# Editing a nanobody against a DUF1653 protein

The target is a bacterial DUF1653 domain-containing protein.

Target sequence: MQLGIYRHYKGREYLVIGIAKYEENLEDMVIYQALYDDYTLWARKREVFEEQVDIPEAGYSGPRFQFVRPFTPEDLVAHPQALWTAR

Starting nanobody, numbered sequentially along the chain: DVQLVESGGGSVQAGGSLRLSCAASGKSSRILLMGWFRQAPGKEREGVAAGNTVDGSIYYADSVKGRFTVSLDNAENTVYLQMNSLKPEDTALYYCAAFFLFELDDGGRLLARYWGQGTQVTVSS

Predicted structure:
Amino acid sequence: MQLGIYRHYKGREYLVIGIAKYEENLEDMVIYQALYDDYTLWARKREVFEEQVDIPEAGYSGPRFQFVRPFTPEDLVAHPQALWTAR
Amino acid sequence: DVQLVESGGGSVQAGGSLRLSCAASGKSSRILLMGWFRQAPGKEREGVAAGNTVDGSIYYADSVKGRFTVSLDNAENTVYLQMNSLKPEDTALYYCAAFFLFELDDGGRLLARYWGQGTQVTVSS
């Protein structure tokens, strides 16, 4: 899995910062941060993050998250809060 | 652990120049990006400029483009900010930031960032 900017099928961008193990069952969890609003950190099973979806109500069929690019200097300048959350 | 040390701040009259530097110390062999941010009193922190240590690309915020120049010294894990044609609006606490790639024990990878304590730049009219 490449680290960097992914686009969710609803159009918003997220920074995938790494993969962590869920301690209880050792499943891979994708750790990612919203690049909007509160820059919330999220976790999701890797299997679910990487899946293909069919969302009839949105008229969409394709990857749930699509890799866009590695994190760039422009992204860093534009997103002071990326990986910069207090504590 | 990793420590970022900024230097070069100070007071200057409008139209003047200053050169900031930020050196990463410790065992920081995997810096991917280095950049500068600033925060003026009563304002939110904003990005100023950043560079990619791997491909050498540089990006500047519109407010400083043409006046500020970033340079990287990868051998010394150091980023510089040459600030020319300074304006009172450039008065702020300037922070260095660095993005690292860590390898985890299980072969996983993680992006992380570090930042310095900041260096004050004051531009008088």
């Amino acid at each position: 899995m490449q680290l960097g900017i992914y686009r969710h099928y609803k159009g918003r961008e997220y920074l995938v910062i790494g993969i962590a193990k869920y301690e209880e069952n050792l499943e891979d969890m994708v750790i990612y941060q919203a690049l909007y609003d509160d820059y919330t950190l999220w976790a999701r099973k890797r299997e679910v993050f990487e899946e293909q979806v069919d969302i009839p109500e949105a008229g969409y069929s394709g990857p749930r998250f699509q890799f866009v690019r590695p994190f760039t200097p422009e992204d860093l300048v534009a997103h002071p809060q990326a990986l910069w959350t207090a504590r | 652990d990793v420590q970022l040390v900024e230097s070069g701040g100070g007071s200057v009259q409008a139209g003047g120049s200053l050169r900031l530097s930020c050196a990463a110390s410790g065992k920081s062999s995997r810096i991917l990006l280095m950049g500068w941010f600033r925060q003026a009193p009563g304002k939110e922190r904003e990005g100023v400029a950043a560079g990619n240590t791997v491909d050498g690309s540089i990006y500047y915020a519109d407010s400083v483009k043409g006046r500020f120049t970033v340079s990287l010294d990868n051998a010394e894990n150091t980023v510089y900010l040459q600030m020319n044609s300074l304006k009172p609006e450039d008065t702020a606490l300037y922070y260095c930031a660095a993005f690292f790639l860590f390898e985890l024990d299980d072969g996983g990878r993680l992006l992380a960032r570090y930042w310095g304590q900041g260096t004050q730049v004051t531009v008088s009219s």

All structures and binding outcomes here are computed rather than measured.

## The CDR loops and the target's Pro73 helix

The first variant pairs L33I in CDR1 with R109E in CDR3. The binder's Leu33 rests against target residues Phe71, Thr72, Pro73 and Leu76, while its Arg109 only brushes Met1, Leu3 and the strand from Ile17 to Ile19. Predicted affinity for the target worsens. Glu109 gains a backbone hydrogen bond to the target's Ile19, but Ile33 loses Phe71 and Thr72. Isoleucine branches closer to the backbone and may fit less well, though the two edits cannot be separated here.

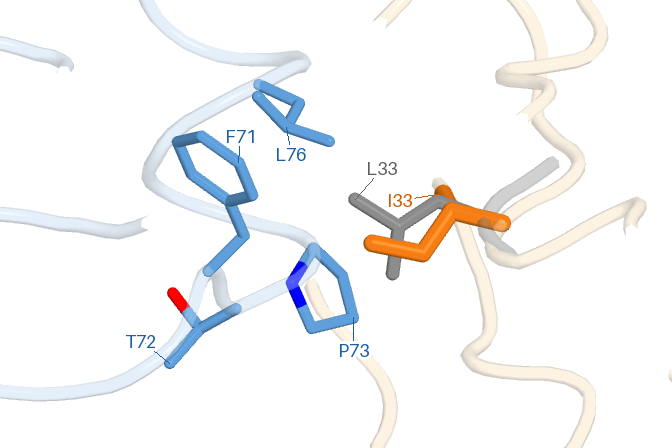
L33I beside target Phe71, Thr72, Pro73 and Leu76, with the old side chain gray, the new one orange and the target's residues blue. These views use one predicted model apiece and draw its polar contacts as dashes; a bond that most other predictions lack is treated as absent in the text.

Y59W changes a CDR2 tyrosine that lies against Pro73, Glu74 and Val77 on a target helix. This form is predicted to perform far worse than the starting design. No reliable bound structure emerges, so it is only an inference that tryptophan's double ring is too bulky here.

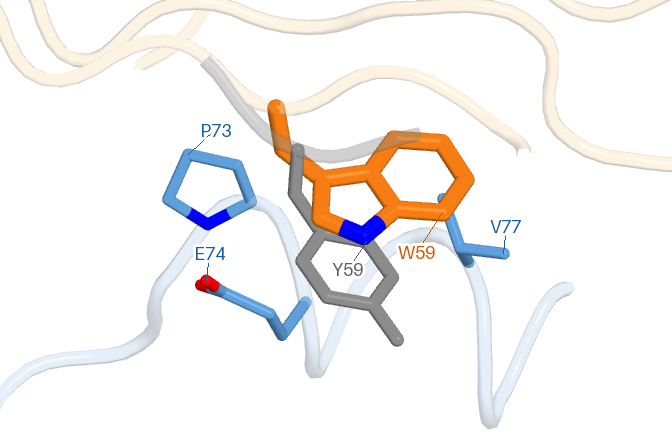
Y59W with target Pro73, Glu74 and Val77.

L104Q replaces a CDR3 leucine that has no consistent contact with the target. Modelled binding is preserved. Gln104 just grazes the target's Ile19, suggesting that this position contributes little, and the starting design stays in place.

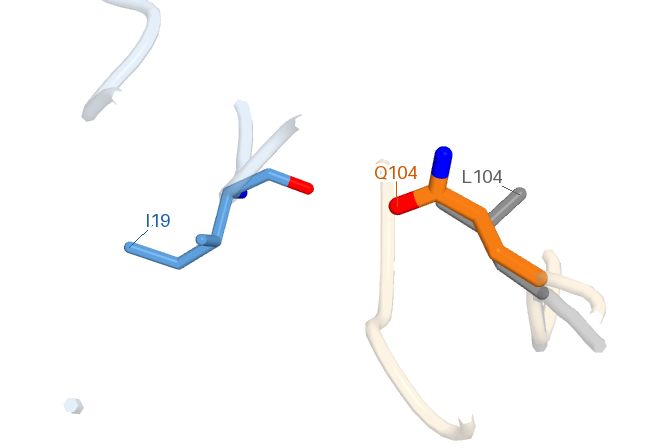
L104Q near target Ile19.

Y59K puts a flexible, positive side chain where the tyrosine meets the target's Pro73, Glu74 and Val77. The variant is expected to bind less tightly than the starting design. Lys59 reaches the same residues but shows no salt bridge to Glu74. A flat ring probably covers this surface better than a thin chain does.

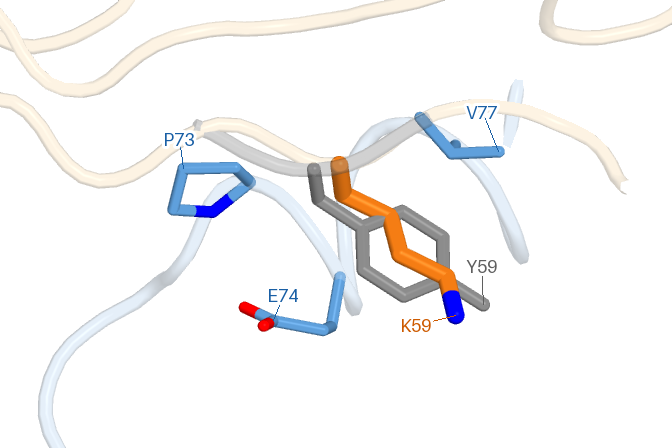
Y59K with target Pro73, Glu74 and Val77.

## Around the target's Leu76 and Leu83

L33F and R113L come together. The binder's Leu33 sits on the target's Phe71, Thr72, Pro73 and Leu76, and Arg113 in CDR3 leans on the target's Leu83. Computed affinity falls. Phe33 keeps the same partners, and Leu113 adds contact with Leu76 and a backbone hydrogen bond to the target's Trp84, but the binder's Phe99 loses Leu76. The contacts do not clearly explain the drop, and neither edit is kept.

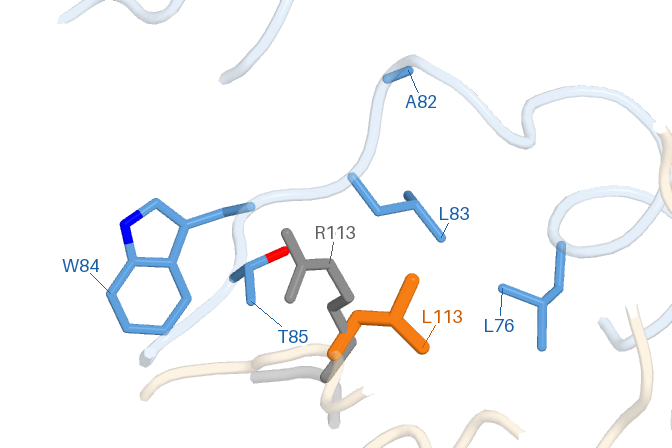
R113L among target Leu76, Ala82, Leu83, Trp84 and Thr85.

R113K, on its own, swaps the arginine against the target's Leu83 for another positive residue. This form is predicted to perform better than the starting design and becomes the best design so far. Lys113 keeps Leu83 and adds hydrogen bonds to the target backbone at Pro80 and Ala82. Its compact amino group seems to suit that loop's carbonyl oxygens better than arginine's broad tip. The binder's Phe99 also trades the target's Leu76 for Leu15.

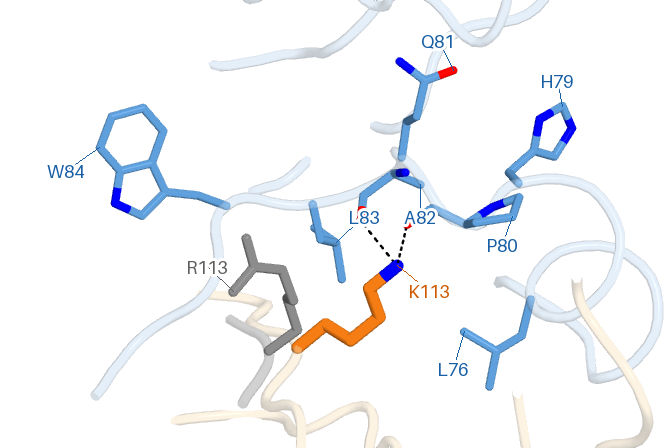
R113K with target Leu76 and the loop from His79 to Trp84.

L33K introduces a charge where the leucine contacts the target's Phe71, Thr72, Pro73 and Leu76. Predicted binding is severely impaired, and the nanobody cannot be placed with confidence. The likely cost is stripping water from a charged group to bury it against a mostly nonpolar patch.

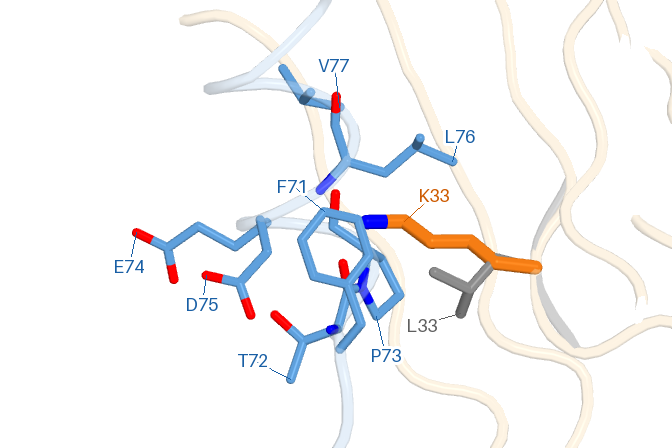
L33K laid onto the earlier design's pose, beside target residues Phe71 to Val77.

## CDR3 beside the target's Ile19

G108R and R109E alter neighbors in CDR3. Gly108 makes no lasting contact, and Arg109 skims the target's Met1, Leu3 and Ile17 to Ile19. The variant is predicted to bind more tightly than the best design so far, and both edits are carried forward. Arg108 lies against the target's Ile19 and hydrogen-bonds to its backbone, while Glu109 remains peripheral. The new contacts point toward Arg108, but neither edit is tested alone.

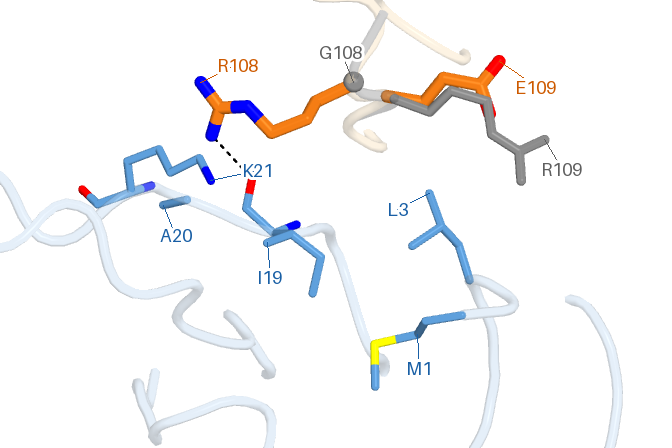
G108R and R109E near target Met1, Leu3, Ile19, Ala20 and Lys21.

## CDR1 and CDR2 facing the helix

G35W replaces a CDR1 glycine that lightly touches the target's Leu76. Predicted affinity drops sharply, with no dependable bound arrangement. Glycine has no side chain, so a tryptophan here may take up room needed by the target helix or by neighboring binder residues.

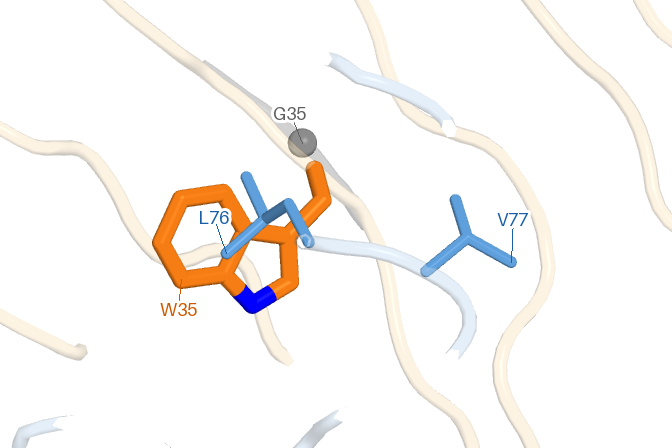
G35W laid onto the earlier design's pose, with target Leu76 and Val77.

G51Y and Y59N both fall in CDR2, where Gly51 grazes the target's Pro73 and Tyr59 covers Pro73, Glu74 and Val77. This form is modelled to perform far worse than the best design so far. Tyr51 gains no real contact for its added bulk, and the shorter Asn59 no longer reaches Val77. Losing the ring at 59, crowding the binder at 51, or both could be responsible.

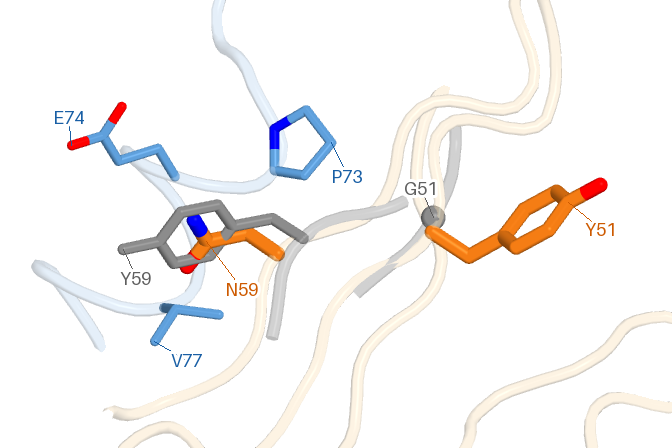
G51Y and Y59N with target Pro73, Glu74 and Val77.

L33E brings a negative charge to the leucine's place on the target's Phe71, Thr72, Pro73 and Leu76. Computed binding is greatly impaired, and no convincing complex forms. With lysine and glutamate faring alike, the problem is probably burying a charge of either sign.

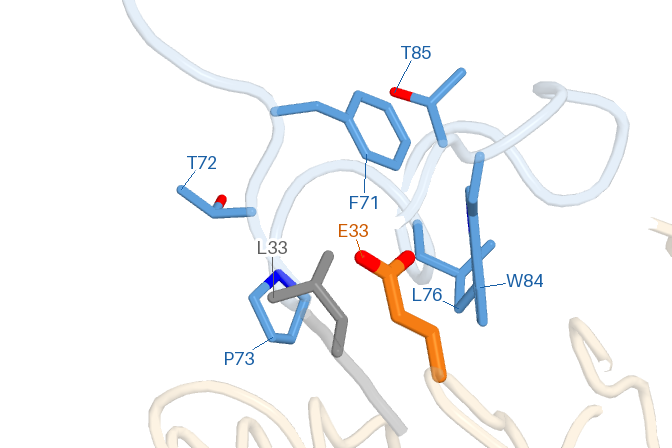
L33E with target Phe71, Thr72, Pro73, Leu76, Trp84 and Thr85.

S57P changes a CDR2 serine at the edge of the target's Pro73. The variant is expected to bind far less tightly than the best design so far. Pro57 makes the same faint contact, while over in CDR3, Leu111 loses the target's Leu83. The local contacts do not explain so large an effect. Proline restricts the backbone and removes an amide hydrogen, which may distort the binder.

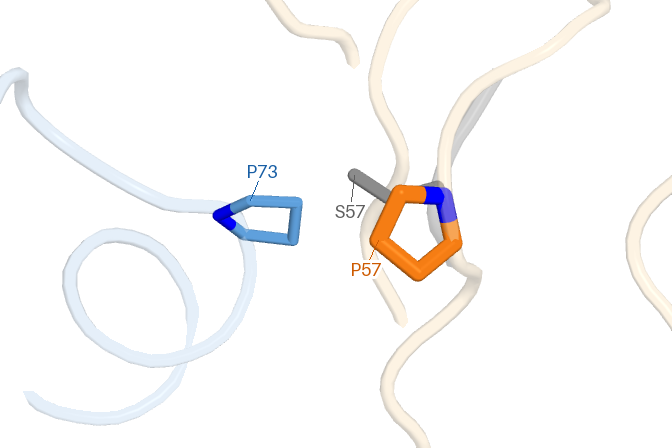
S57P beside target Pro73.

## Side chains near the target's Phe71 and Pro73

F99L and A112G each shrink a CDR3 residue. Phe99 contacts the target's Phe71 and Leu83, and Ala112 just reaches Leu83. Predicted affinity improves, so both edits join the best design so far. Leu99 keeps Phe71 but gives up Leu83, and Gly112 remains a marginal contact. No new interaction accounts for the gain, though the smaller pair may let the loop settle more comfortably.

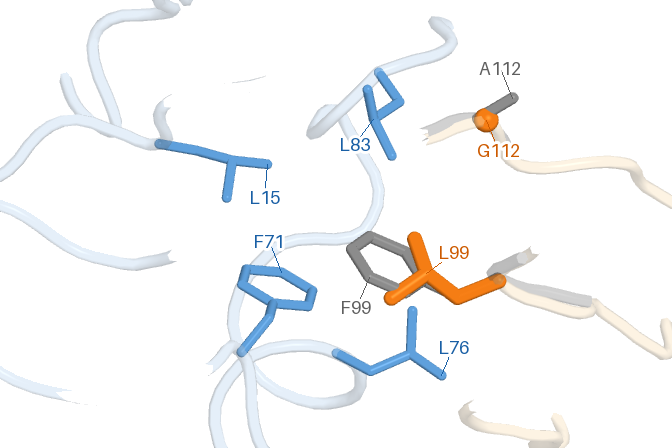
F99L and A112G among target Leu15, Phe71, Leu76 and Leu83.

Y59F removes only the hydroxyl from the ring lying on the target's Pro73, Glu74 and Val77. This form is predicted to perform on a par with the best design so far and is not adopted. Phe59 keeps the same partners. Taken with the tryptophan and lysine variants, this suggests that a single aromatic ring matters here and the hydroxyl is dispensable.

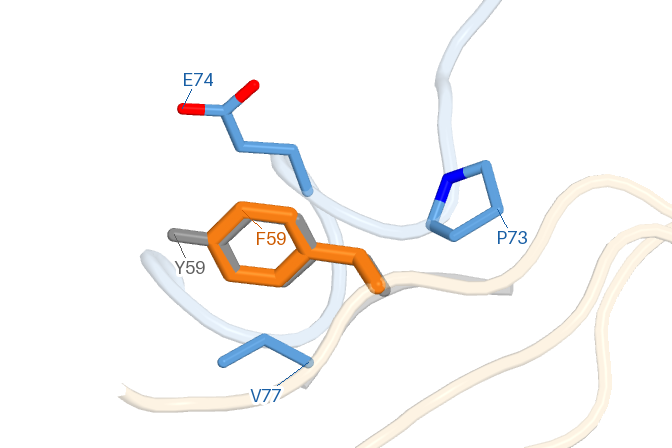
Y59F with target Pro73, Glu74 and Val77.

## The target's Ile17 strand and its surroundings

L111K changes a CDR3 leucine that nestles among the target's Leu3, Ile17 and Leu83 and forms a backbone-to-backbone hydrogen bond with Ile17. Modelled binding is badly impaired. Lys111 keeps the hydrogen bond and Leu3 but loses the packing against Ile17 and Leu83. Backbone pairing apparently needs the support of a side chain that fills this hydrophobic site.

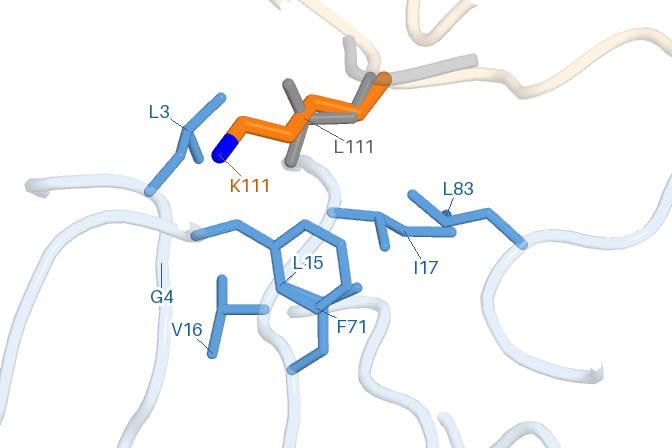
L111K among target Leu3, Leu15, Ile17, Phe71 and Leu83.

L110Y enlarges the adjacent binder residue, which rests on the target's Gly18. The variant is predicted to bind about as tightly as the best design so far, and the leucine stays. Tyr110 only skims the target's Leu3, Ile17 and Gly18, so close packing here seems to matter little.

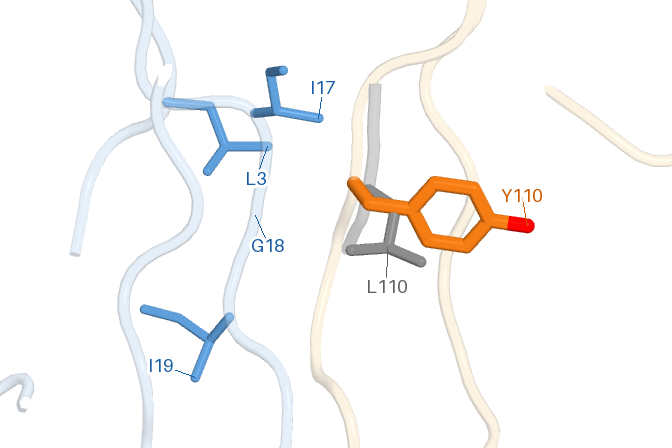
L110Y near target Leu3, Ile17, Gly18 and Ile19.

Y59F and L110Y are next combined, changing the tyrosine on the target's Pro73, Glu74 and Val77 and the leucine on its Gly18. Computed affinity is maintained, and neither edit is carried forward. Phe59 holds its helix contacts, while Tyr110 now lies against the target's Gly18 and Ile19 and hydrogen-bonds to the Ile19 backbone. That bond may simply replace one to water, giving no net gain.

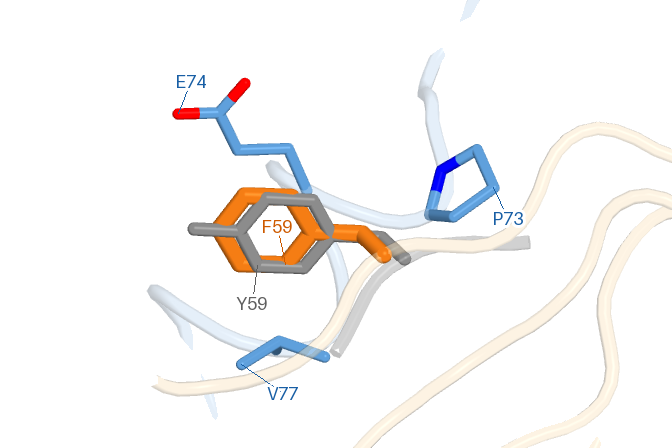
Y59F beside target Pro73, Glu74 and Val77.

L111I comes with K113F. Leu111 contacts the target's Leu3, Ile17 and Leu83, while Lys113 touches Leu83 and hydrogen-bonds to the target backbone at Pro80 and Ala82. This form is predicted to perform worse than the best design so far. Ile111 retains Leu3, Ile17 and its backbone bond but loses Leu83. Phe113 meets the target's Leu76 and Leu83 but cannot make lysine's hydrogen bonds. Either loss could explain the decline.

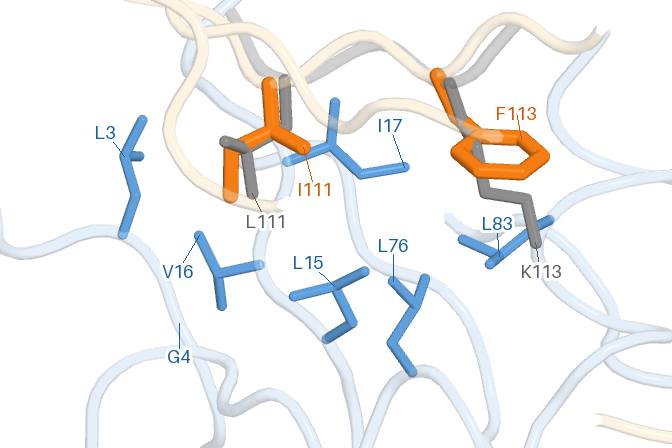
L111I and K113F among target Leu3, Leu15, Ile17, Leu76 and Leu83.

## The whole interface

The best design overall carries F99L, G108R, R109E, A112G and R113K. It is predicted to bind far better than the starting nanobody, with a confidently modelled interface.

Final sequence: DVQLVESGGGSVQAGGSLRLSCAASGKSSRILLMGWFRQAPGKEREGVAAGNTVDGSIYYADSVKGRFTVSLDNAENTVYLQMNSLKPEDTALYYCAALFLFELDDGRELLGKYWGQGTQVTVSS

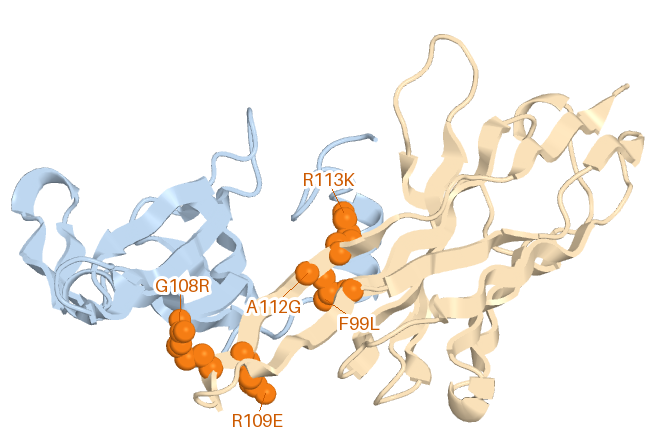
The final complex, with the target pale blue, the binder pale orange and the side chains that differ from the start as orange spheres.

On the target's Phe71 to Val77 stretch, the predictions favor nonpolar side chains of closely matched size: leucine at binder position 33 and a single aromatic ring, tyrosine or phenylalanine, at 59. The binder's Phe37, Ala50 and Asn52 also line this surface, though no variant tests them.

In CDR3, they favor leucine at 111, bridging the target's Leu3, Ile17 and Leu83, and lysine at 113, donating hydrogen bonds to the target's loop backbone. Arg108 with Glu109, beside the target's Ile19, and Leu99 with Gly112, near its Phe71 and Leu83, are supported only as pairs. Binder positions 104 and 110 tolerate the edits tried.

The predictions argue most strongly against charge at binder position 33, lysine at 111, tryptophan at 35 or 59, proline at 57, and Tyr51 combined with Asn59. What they favor is a snug hydrophobic center, with polar side chains reaching the target's backbone around it.